Researcher: The target is a bacterial DUF5060 domain-containing protein: MSWDKERIAQLQLPDPADDDPHPRLLLEGEGIHAGQGFTALFPDGWHEITLEIAWEPEGPGCWYISTPGFKGVCPVGLFVKV

The starting antibody Fv, numbered sequentially along each chain, is: VH: QVQLQQSGAELSKPGASVKMSCKASGYNFTIYLMHWIKQRPGQGLEWIGYIIANIDLIEYNQNFKDKATLTADKSSSTAYMELSSLTSEDSAVYYCARSEGEDDYWGQGTTLTVSS VL: DIQLTQSPSSLAVSAGDNVTMSCKSSQSLLLSIFGNIYFAWYQQKPGQSPKLLIYWVSNRASGVPDRFTGSGSGTDFTLTISRVQVEDLAIYYCHQANKGYTFGGGTKLEIK

Predicted structure:
Amino acid sequence: MSWDKERIAQLQLPDPADDDPHPRLLLEGEGIHAGQGFTALFPDGWHEITLEIAWEPEGPGCWYISTPGFKGVCPVGLFVKV
Amino acid sequence: QVQLQQSGAELSKPGASVKMSCKASGYNFTIYLMHWIKQRPGQGLEWIGYIIANIDLIEYNQNFKDKATLTADKSSSTAYMELSSLTSEDSAVYYCARSEGEDDYWGQGTTLTVSS
Amino acid sequence: DIQLTQSPSSLAVSAGDNVTMSCKSSQSLLLSIFGNIYFAWYQQKPGQSPKLLIYWVSNRASGVPDRFTGSGSGTDFTLTISRVQVEDLAIYYCHQANKGYTFGGGTKLEIK
Repeated sequence: MSWDKERIAQLQLPDPADDDPHPRLLLEGEGIHAGQGFTALFPDGWHEITLEIAWEPEGPGCWYISTPGFKGVCPVGLFVKV
Repeated sequence: QVQLQQSGAELSKPGASVKMSCKASGYNFTIYLMHWIKQRPGQGLEWIGYIIANIDLIEYNQNFKDKATLTADKSSSTAYMELSSLTSEDSAVYYCARSEGEDDYWGQGTTLTVSS
Repeated sequence: DIQLTQSPSSLAVSAGDNVTMSCKSSQSLLLSIFGNIYFAWYQQKPGQSPKLLIYWVSNRASGVPDRFTGSGSGTDFTLTISRVQVEDLAIYYCHQANKGYTFGGGTKLEIK
């Protein structure tokens, strides 16, 4: 069994002081990509989700969960399996 | 198969402390929520808190912050709960439980009796 | 703090009956910041640990017969058991995880 290598990490925004107009969510310091899947922790346990970015005509986009049943959930701060 | 095996019944005196255990098998318990729940005789269920051992994330019911301490030993796949300053109100069955979406797994319960 | 109040506290029915029990939340359970209404029902048979029956208001847990139906929204939630069987003798608890984790006081179901 290799489950002792499983880890949990948190989706985070980069520091606002970085002044990035189109910030990516970070996972362990690495930017994530639109359409990327994660197994994320919710109050009732782990669920599989897909993240997307909604771009606005002006200003930064919004990262969101595109998975049915999780519409409107902000992904910032979610714990994910890595 | 997932199993949660709890330690045996405890008989304690008021003012003492007790530490009970919940040994997990069949899965990597360190990355899942491990809940602790209290059930007094003839009464309902009361959530105490949870721990995620991998990241030492612990959340307590406010009513239990000064009563319960949750810990875990990753090498033995065992979660622990310590109850302090025992009173007769602490006499109950205590469950550990793992919740996972459409499935849940519960230990068999540990009965604590605090004799006056 | 969200409180859950179940009614009735107990009831007794004949096998084959349909039963309905309710759970009222002290606050409306809107979509949580985690995207769902984390409202559940648990069954605890005599001498056993609790077992999940319904999650997310109306989804049946693994292995739960379709005679168990959850419904509701806002502050009012219902568990319905159709064609009750002798094996359904248990205490039923509602539960929420929208804010903290809270159980209701339970409804005891007896079969005549």

Modeller: All the structures and binding outcomes here come from computer models, and none is measured.

Researcher: VH G101, in CDR-H3, makes a backbone-to-backbone hydrogen bond with target D44. After G101H, does predicted binding go down?

Modeller: No, it goes up, and this design becomes the current lead. Histidine keeps that bond and packs against target D44 and H47, probably filling space that glycine leaves empty.

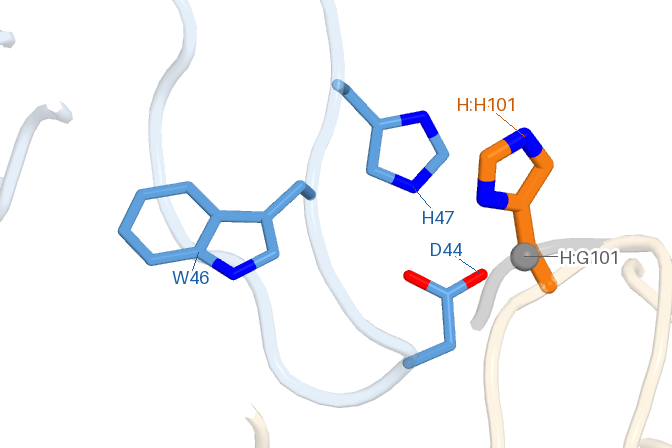
VH G101H beside target D44, W46 and H47, with the old side chain gray, the new one orange and the target blue. These views use one predicted model apiece and draw its polar contacts as dashes; a bond that most other predictions lack is treated as absent in the text.

Researcher: VH N28, in CDR-H1, rests on target W3 and hydrogen-bonds to its backbone. VL F34, in CDR-L1, lies against target F42, P43 and L78. Imagine the current lead with VH N28L + VL F34N. How would affinity compare?

Modeller: Predicted affinity is far lower, and no reliable pose emerges. Losing both a polar anchor and a hydrophobic ring could explain it, but their shares can't be separated.

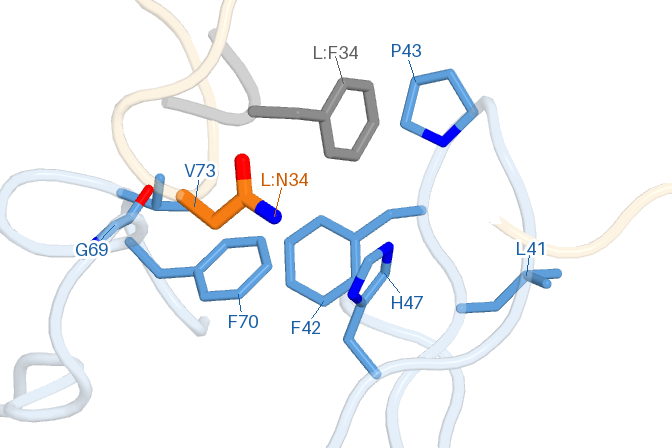
VL F34N laid onto the earlier pose, near target F42, P43 and F70.

Researcher: VH N28Y replaces that same asparagine at target W3. Would skipping it mean missing a better binder?

Modeller: No, predicted binding declines. Tyrosine rests on target E6 instead, losing the bond to W3, and VH N54 loses its bond to the target's I8 backbone. The ring seems unable to stand in for the small amide.

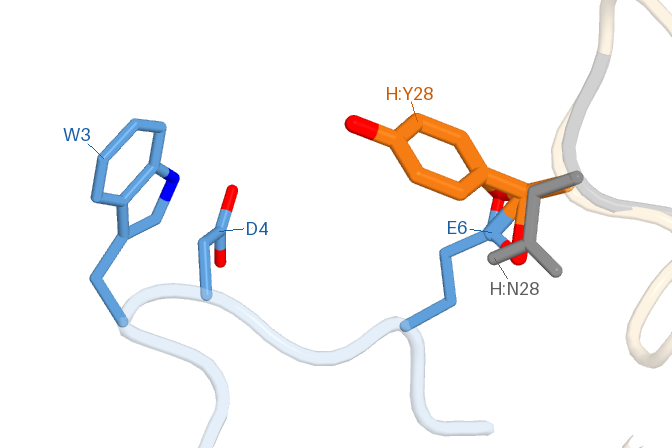
VH N28Y with target W3, D4 and E6.

Researcher: VH I31, in CDR-H1, packs against target E6, I8 and K81, and its backbone hydrogen-bonds to target W46. With I31L, would the complex be more or less stable?

Modeller: About equally stable in the model, so the current lead stays. Leucine trades target K81 for R7 and keeps the rest, apparently an even exchange between similar hydrophobic side chains.

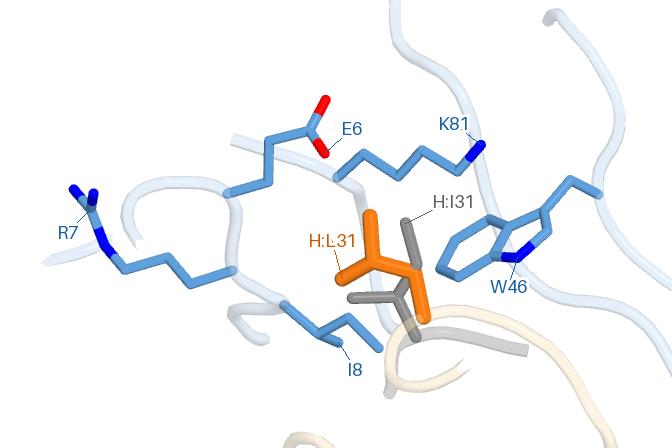
VH I31L among target E6, R7, I8, W46 and K81.

Researcher: A colleague thinks VL F34Y, changing the ring on target F42, P43 and L78, binds more poorly. Is that so?

Modeller: No, predicted binding is comparable, and we keep phenylalanine. Tyrosine covers the same residues, so the ring probably does the work and the hydroxyl adds little.

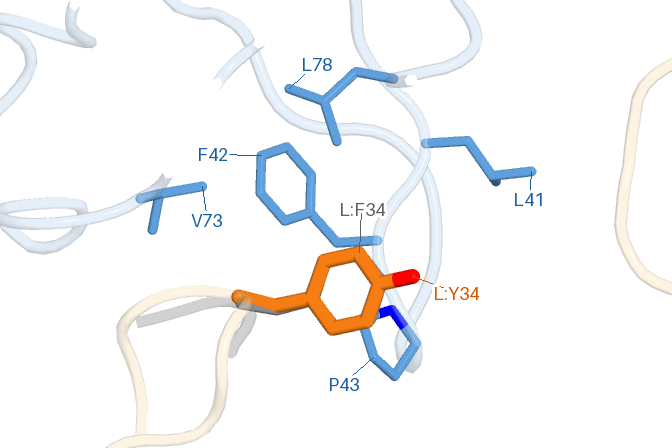
VL F34Y with target F42, P43 and L78.

Researcher: VH I31 sits against target E6, I8 and K81, and VH H101 against target D44 and H47. Does binding drop after VH I31E + H101R?

Modeller: Yes, it is predicted to drop sharply, with no dependable pose. Glutamate may be unwelcome beside the target's acidic E6 and hydrophobic I8, or arginine may fit poorly. Either or both could be responsible.

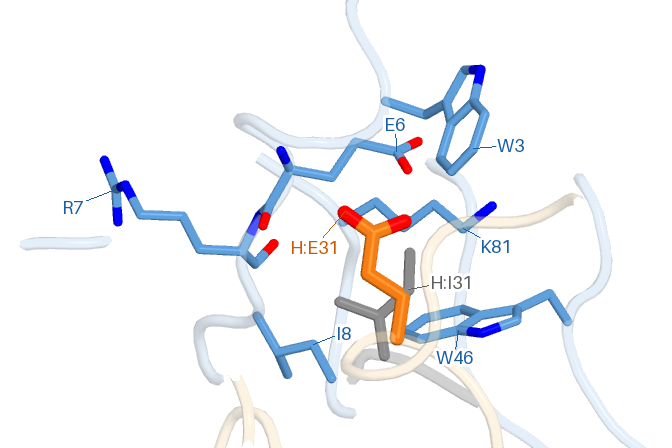
VH I31E laid onto the earlier pose, near target E6, I8 and K81.

Researcher: VH I55, in CDR-H2, touches target I8 and F79, while VL F34 covers target F42, P43 and L78. How would VH I55M + VL F34L compare?

Modeller: Its predicted affinity is much lower. Methionine keeps isoleucine's partners, but VH N54 stops packing on target I8. Leucine touches target F42 and F70, giving up P43 and L78. Poorer shape matching at either site might be the cause.

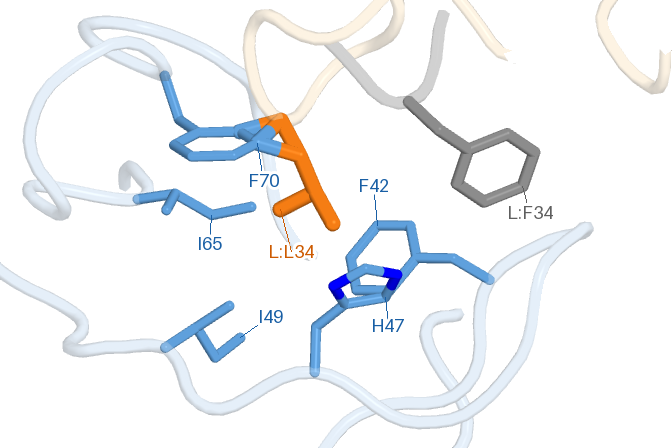
VL F34L near target F42 and F70, with the old binder laid onto the new pose.

Researcher: VH N54, in CDR-H2, lies against target R7 and I8 and bonds to the I8 backbone. VL Y38, in CDR-L1, rests on target P43 and D44. If I pass over VH N54Y + VL Y38D, do I miss a better binder?

Modeller: No, predicted binding falls steeply. Tyrosine keeps the packing at VH 54 without the hydrogen bond, and aspartate puts a negative charge next to the target's D44. The pose shifts, and VH N28 loses its bond to target W3. Repulsion and lost bonds may both contribute.

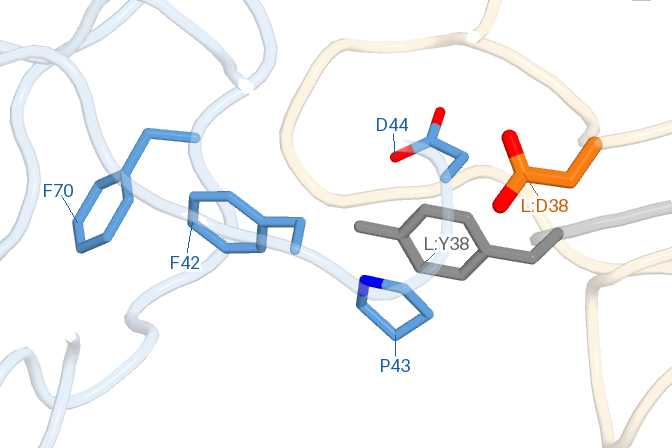
VL Y38D with target P43 and D44.

Researcher: If VH N28L alone replaced the asparagine bonded to target W3, would the complex be more or less stable?

Modeller: Less stable, by prediction. Leucine packs on target D4 and E6, but its side chain cannot hydrogen-bond. As with tyrosine, the bond to target W3 goes, along with VH N54's bond to target I8. The amide likely helps position this stretch of the target.

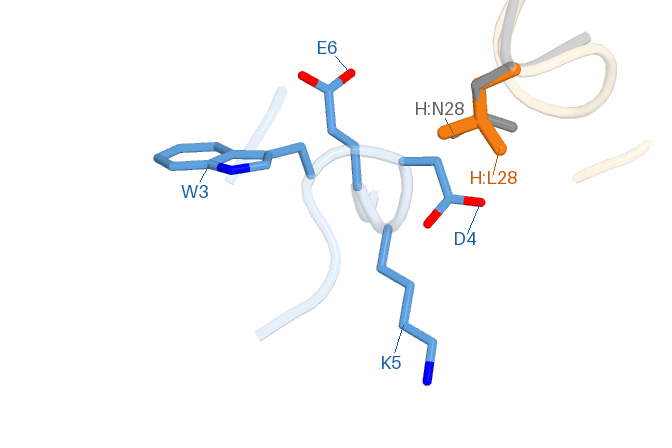
VH N28L with target W3, D4 and E6.

Researcher: VH L33, in CDR-H1, touches target L41. My colleague expects L33F to bind more poorly. Do you agree?

Modeller: No, it is predicted to bind more strongly and becomes the current lead, keeping VH H101. Phenylalanine retains target L41 and reaches P43 and G45. A flat ring may suit this loop better than a branched chain.

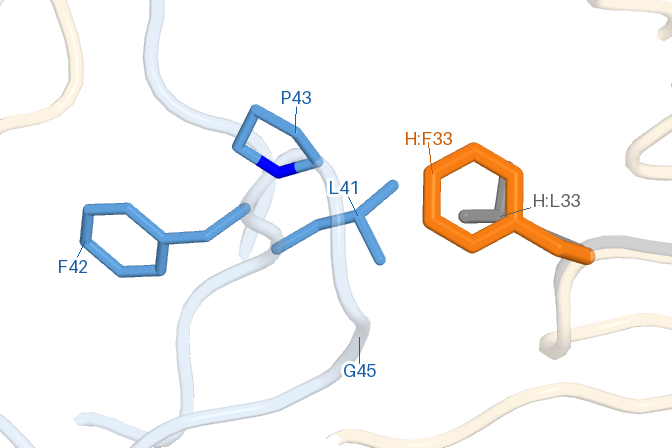
VH L33F against target L41, F42, P43 and G45.

Researcher: VH N28 bonds to target W3 and touches W3 and D4. VH Y32, in CDR-H1, packs on target W46 and hydrogen-bonds to K81. Does binding go down with VH N28M + Y32M?

Modeller: Yes, a long way in the prediction. VH M28 still touches target W3, and M32 only grazes target W46. Both original hydrogen bonds vanish, as do those from VH N54 and E100 to the target's I8 and W46 backbones. New packing of VH I52 on target L41 apparently cannot compensate.

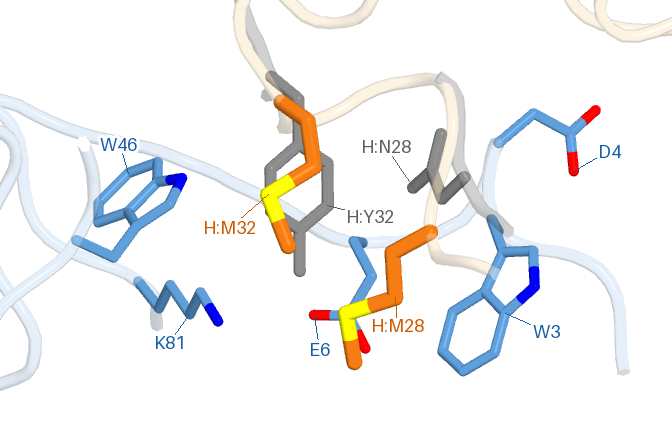
VH N28M + Y32M with target W3, W46 and K81.

Researcher: Suppose the only change is VH F33H, at the ring on target L41, P43 and G45. How would affinity compare?

Modeller: Predicted affinity is roughly unchanged, and phenylalanine stays. Histidine retains only target L41, and VH Y32 loses its bond to target K81. The contacts don't explain the tie, though having a ring may matter more than its reach.

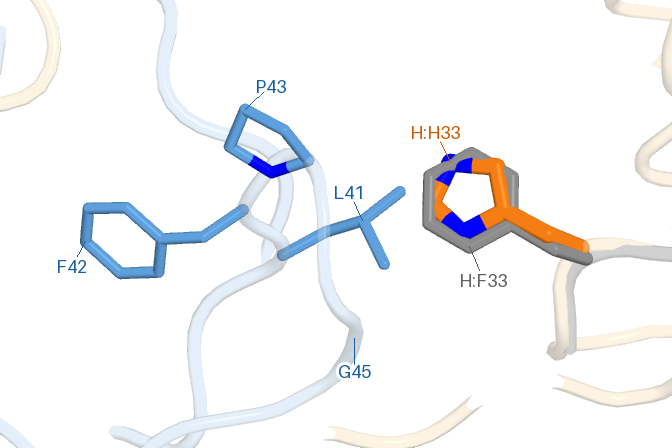
VH F33H near target L41, P43 and G45.

Researcher: VH T30, in CDR-H1, has no consistent target contact, and VH S99, in CDR-H3, just brushes target D44. Would dropping VH T30K + S99L mean missing a better binder?

Modeller: Yes, it is predicted to bind better, and both changes join the current lead. Lysine hydrogen-bonds to the target's D4 and E6 backbones, and VH N28 gains a bond to the E6 backbone. Leucine still only skims target D44. A long, positive side chain plausibly suits that acidic stretch, but neither change is tested alone.

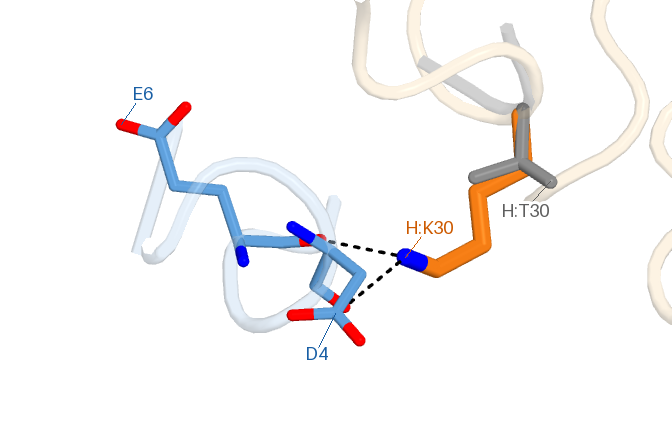
VH T30K with target D4 and E6.

Researcher: VH Y32 engages target W46 and K81, and VL Y38 rests on target P43 and D44. What would VH Y32P + VL Y38H do to the complex's stability?

Modeller: It is predicted to be far less stable, with no trustworthy pose. Proline removes the ring and hydroxyl and could distort CDR-H1, while histidine offers a smaller ring. The blame can't be divided.

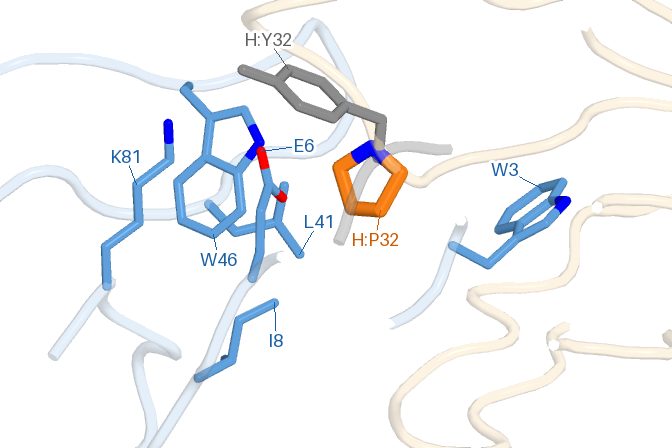
VH Y32P laid onto the earlier pose, near target W46 and K81.

Researcher: VH I52, in CDR-H2, lightly touches target I8 and L41. Is my colleague right that I52Y binds more poorly?

Modeller: Yes, far more poorly in the model. Tyrosine packs on both residues, and VH I31 gains target W46. However, VH N28, K30 and I31 lose contacts with target D4, E6 and R7, respectively. The extra bulk may push CDR-H1 out of place.

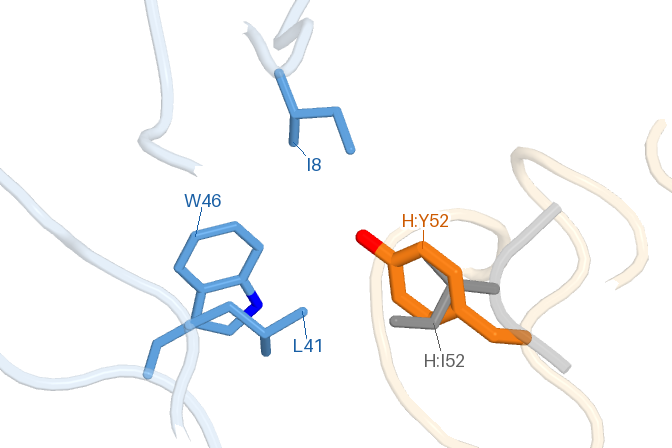
VH I52Y with target I8, L41 and W46.

Researcher: VH N54 lies on target R7 and I8, bonding to the I8 backbone. Does N54L lower binding?

Modeller: Yes, the predicted drop is large. Leucine keeps the packing but loses the bond, and VH N28 and K30 both lose their bonds to target E6, although VH H101 gains bonds to target D44 and H47. This amide probably helps anchor the target's N-terminal stretch.

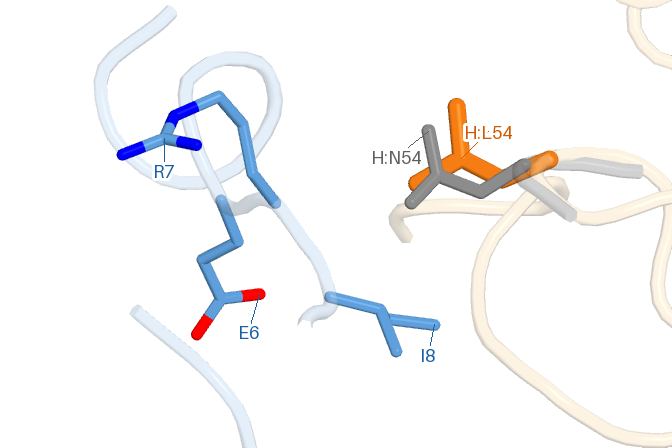
VH N54L with target E6, R7 and I8.

Researcher: VH K30 bonds to the target's D4 and E6 backbones. How would affinity compare with K30R?

Modeller: It is predicted to be comparable, so lysine stays. Arginine bonds only to target D4, and VH F33 loses target F42 and P43. Another long, positive side chain seems able to serve despite those losses.

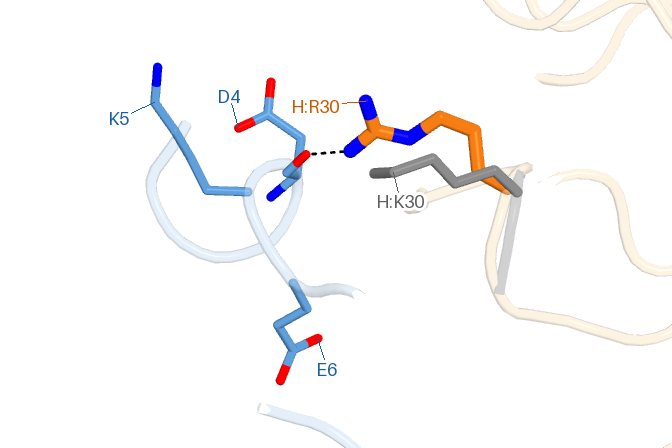
VH K30R with target D4, K5 and E6.

Researcher: VH I55M alone replaces the isoleucine on target I8 and F79. Would leaving it out cost us a better binder?

Modeller: No, predicted binding declines. Methionine touches the same residues, but VH N54 loses its packing on target R7 and I8, and VH K30 its bond to target E6. Isoleucine's stiffer, branched shape may support its neighbours better.

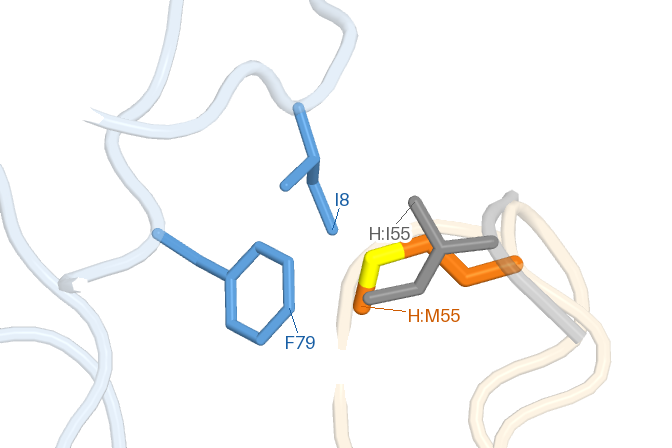
VH I55M with target I8 and F79.

Researcher: Which design is best overall, and what does this target want?

Modeller: The best carries VH T30K + L33F + S99L + G101H. It is predicted to bind far better than the start, with a confidently modelled interface: VH: QVQLQQSGAELSKPGASVKMSCKASGYNFKIYFMHWIKQRPGQGLEWIGYIIANIDLIEYNQNFKDKATLTADKSSSTAYMELSSLTSEDSAVYYCARLEHEDDYWGQGTTLTVSS VL: DIQLTQSPSSLAVSAGDNVTMSCKSSQSLLLSIFGNIYFAWYQQKPGQSPKLLIYWVSNRASGVPDRFTGSGSGTDFTLTISRVQVEDLAIYYCHQANKGYTFGGGTKLEIK

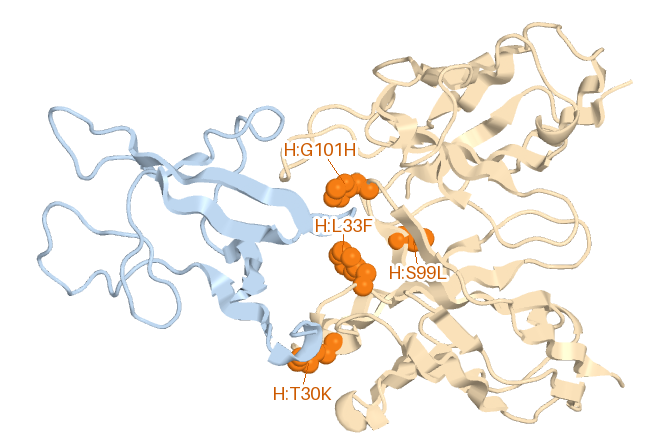
The final complex, with the target pale blue, the binder pale orange and side chains that differ from the start as orange spheres.

Modeller: Along the target's W3 to I8, the predictions favor hydrogen bonds to the backbone, from asparagines at VH 28 and 54 and lysine or arginine at VH 30, seen alongside VH L99. Branched hydrophobic side chains suit the area around target I8: isoleucine or leucine at VH 31, and isoleucine at VH 52 and 55.

Around the target's L41 to H47, they favor rings: phenylalanine or histidine at VH 33, histidine at VH 101, and phenylalanine or tyrosine at VL 34. The tyrosines at VH 32 and VL 38 look worth keeping, though they change only in pairs. VL N36, W56 and Y101 hydrogen-bond to target G69, D44 and P43, respectively, and remain untested.

The predictions argue against hydrophobic replacements for either asparagine, a bulky ring at VH 52 and methionine at VH 55. Less certainly, they disfavor proline at VH 32 and acidic side chains facing target E6 or D44.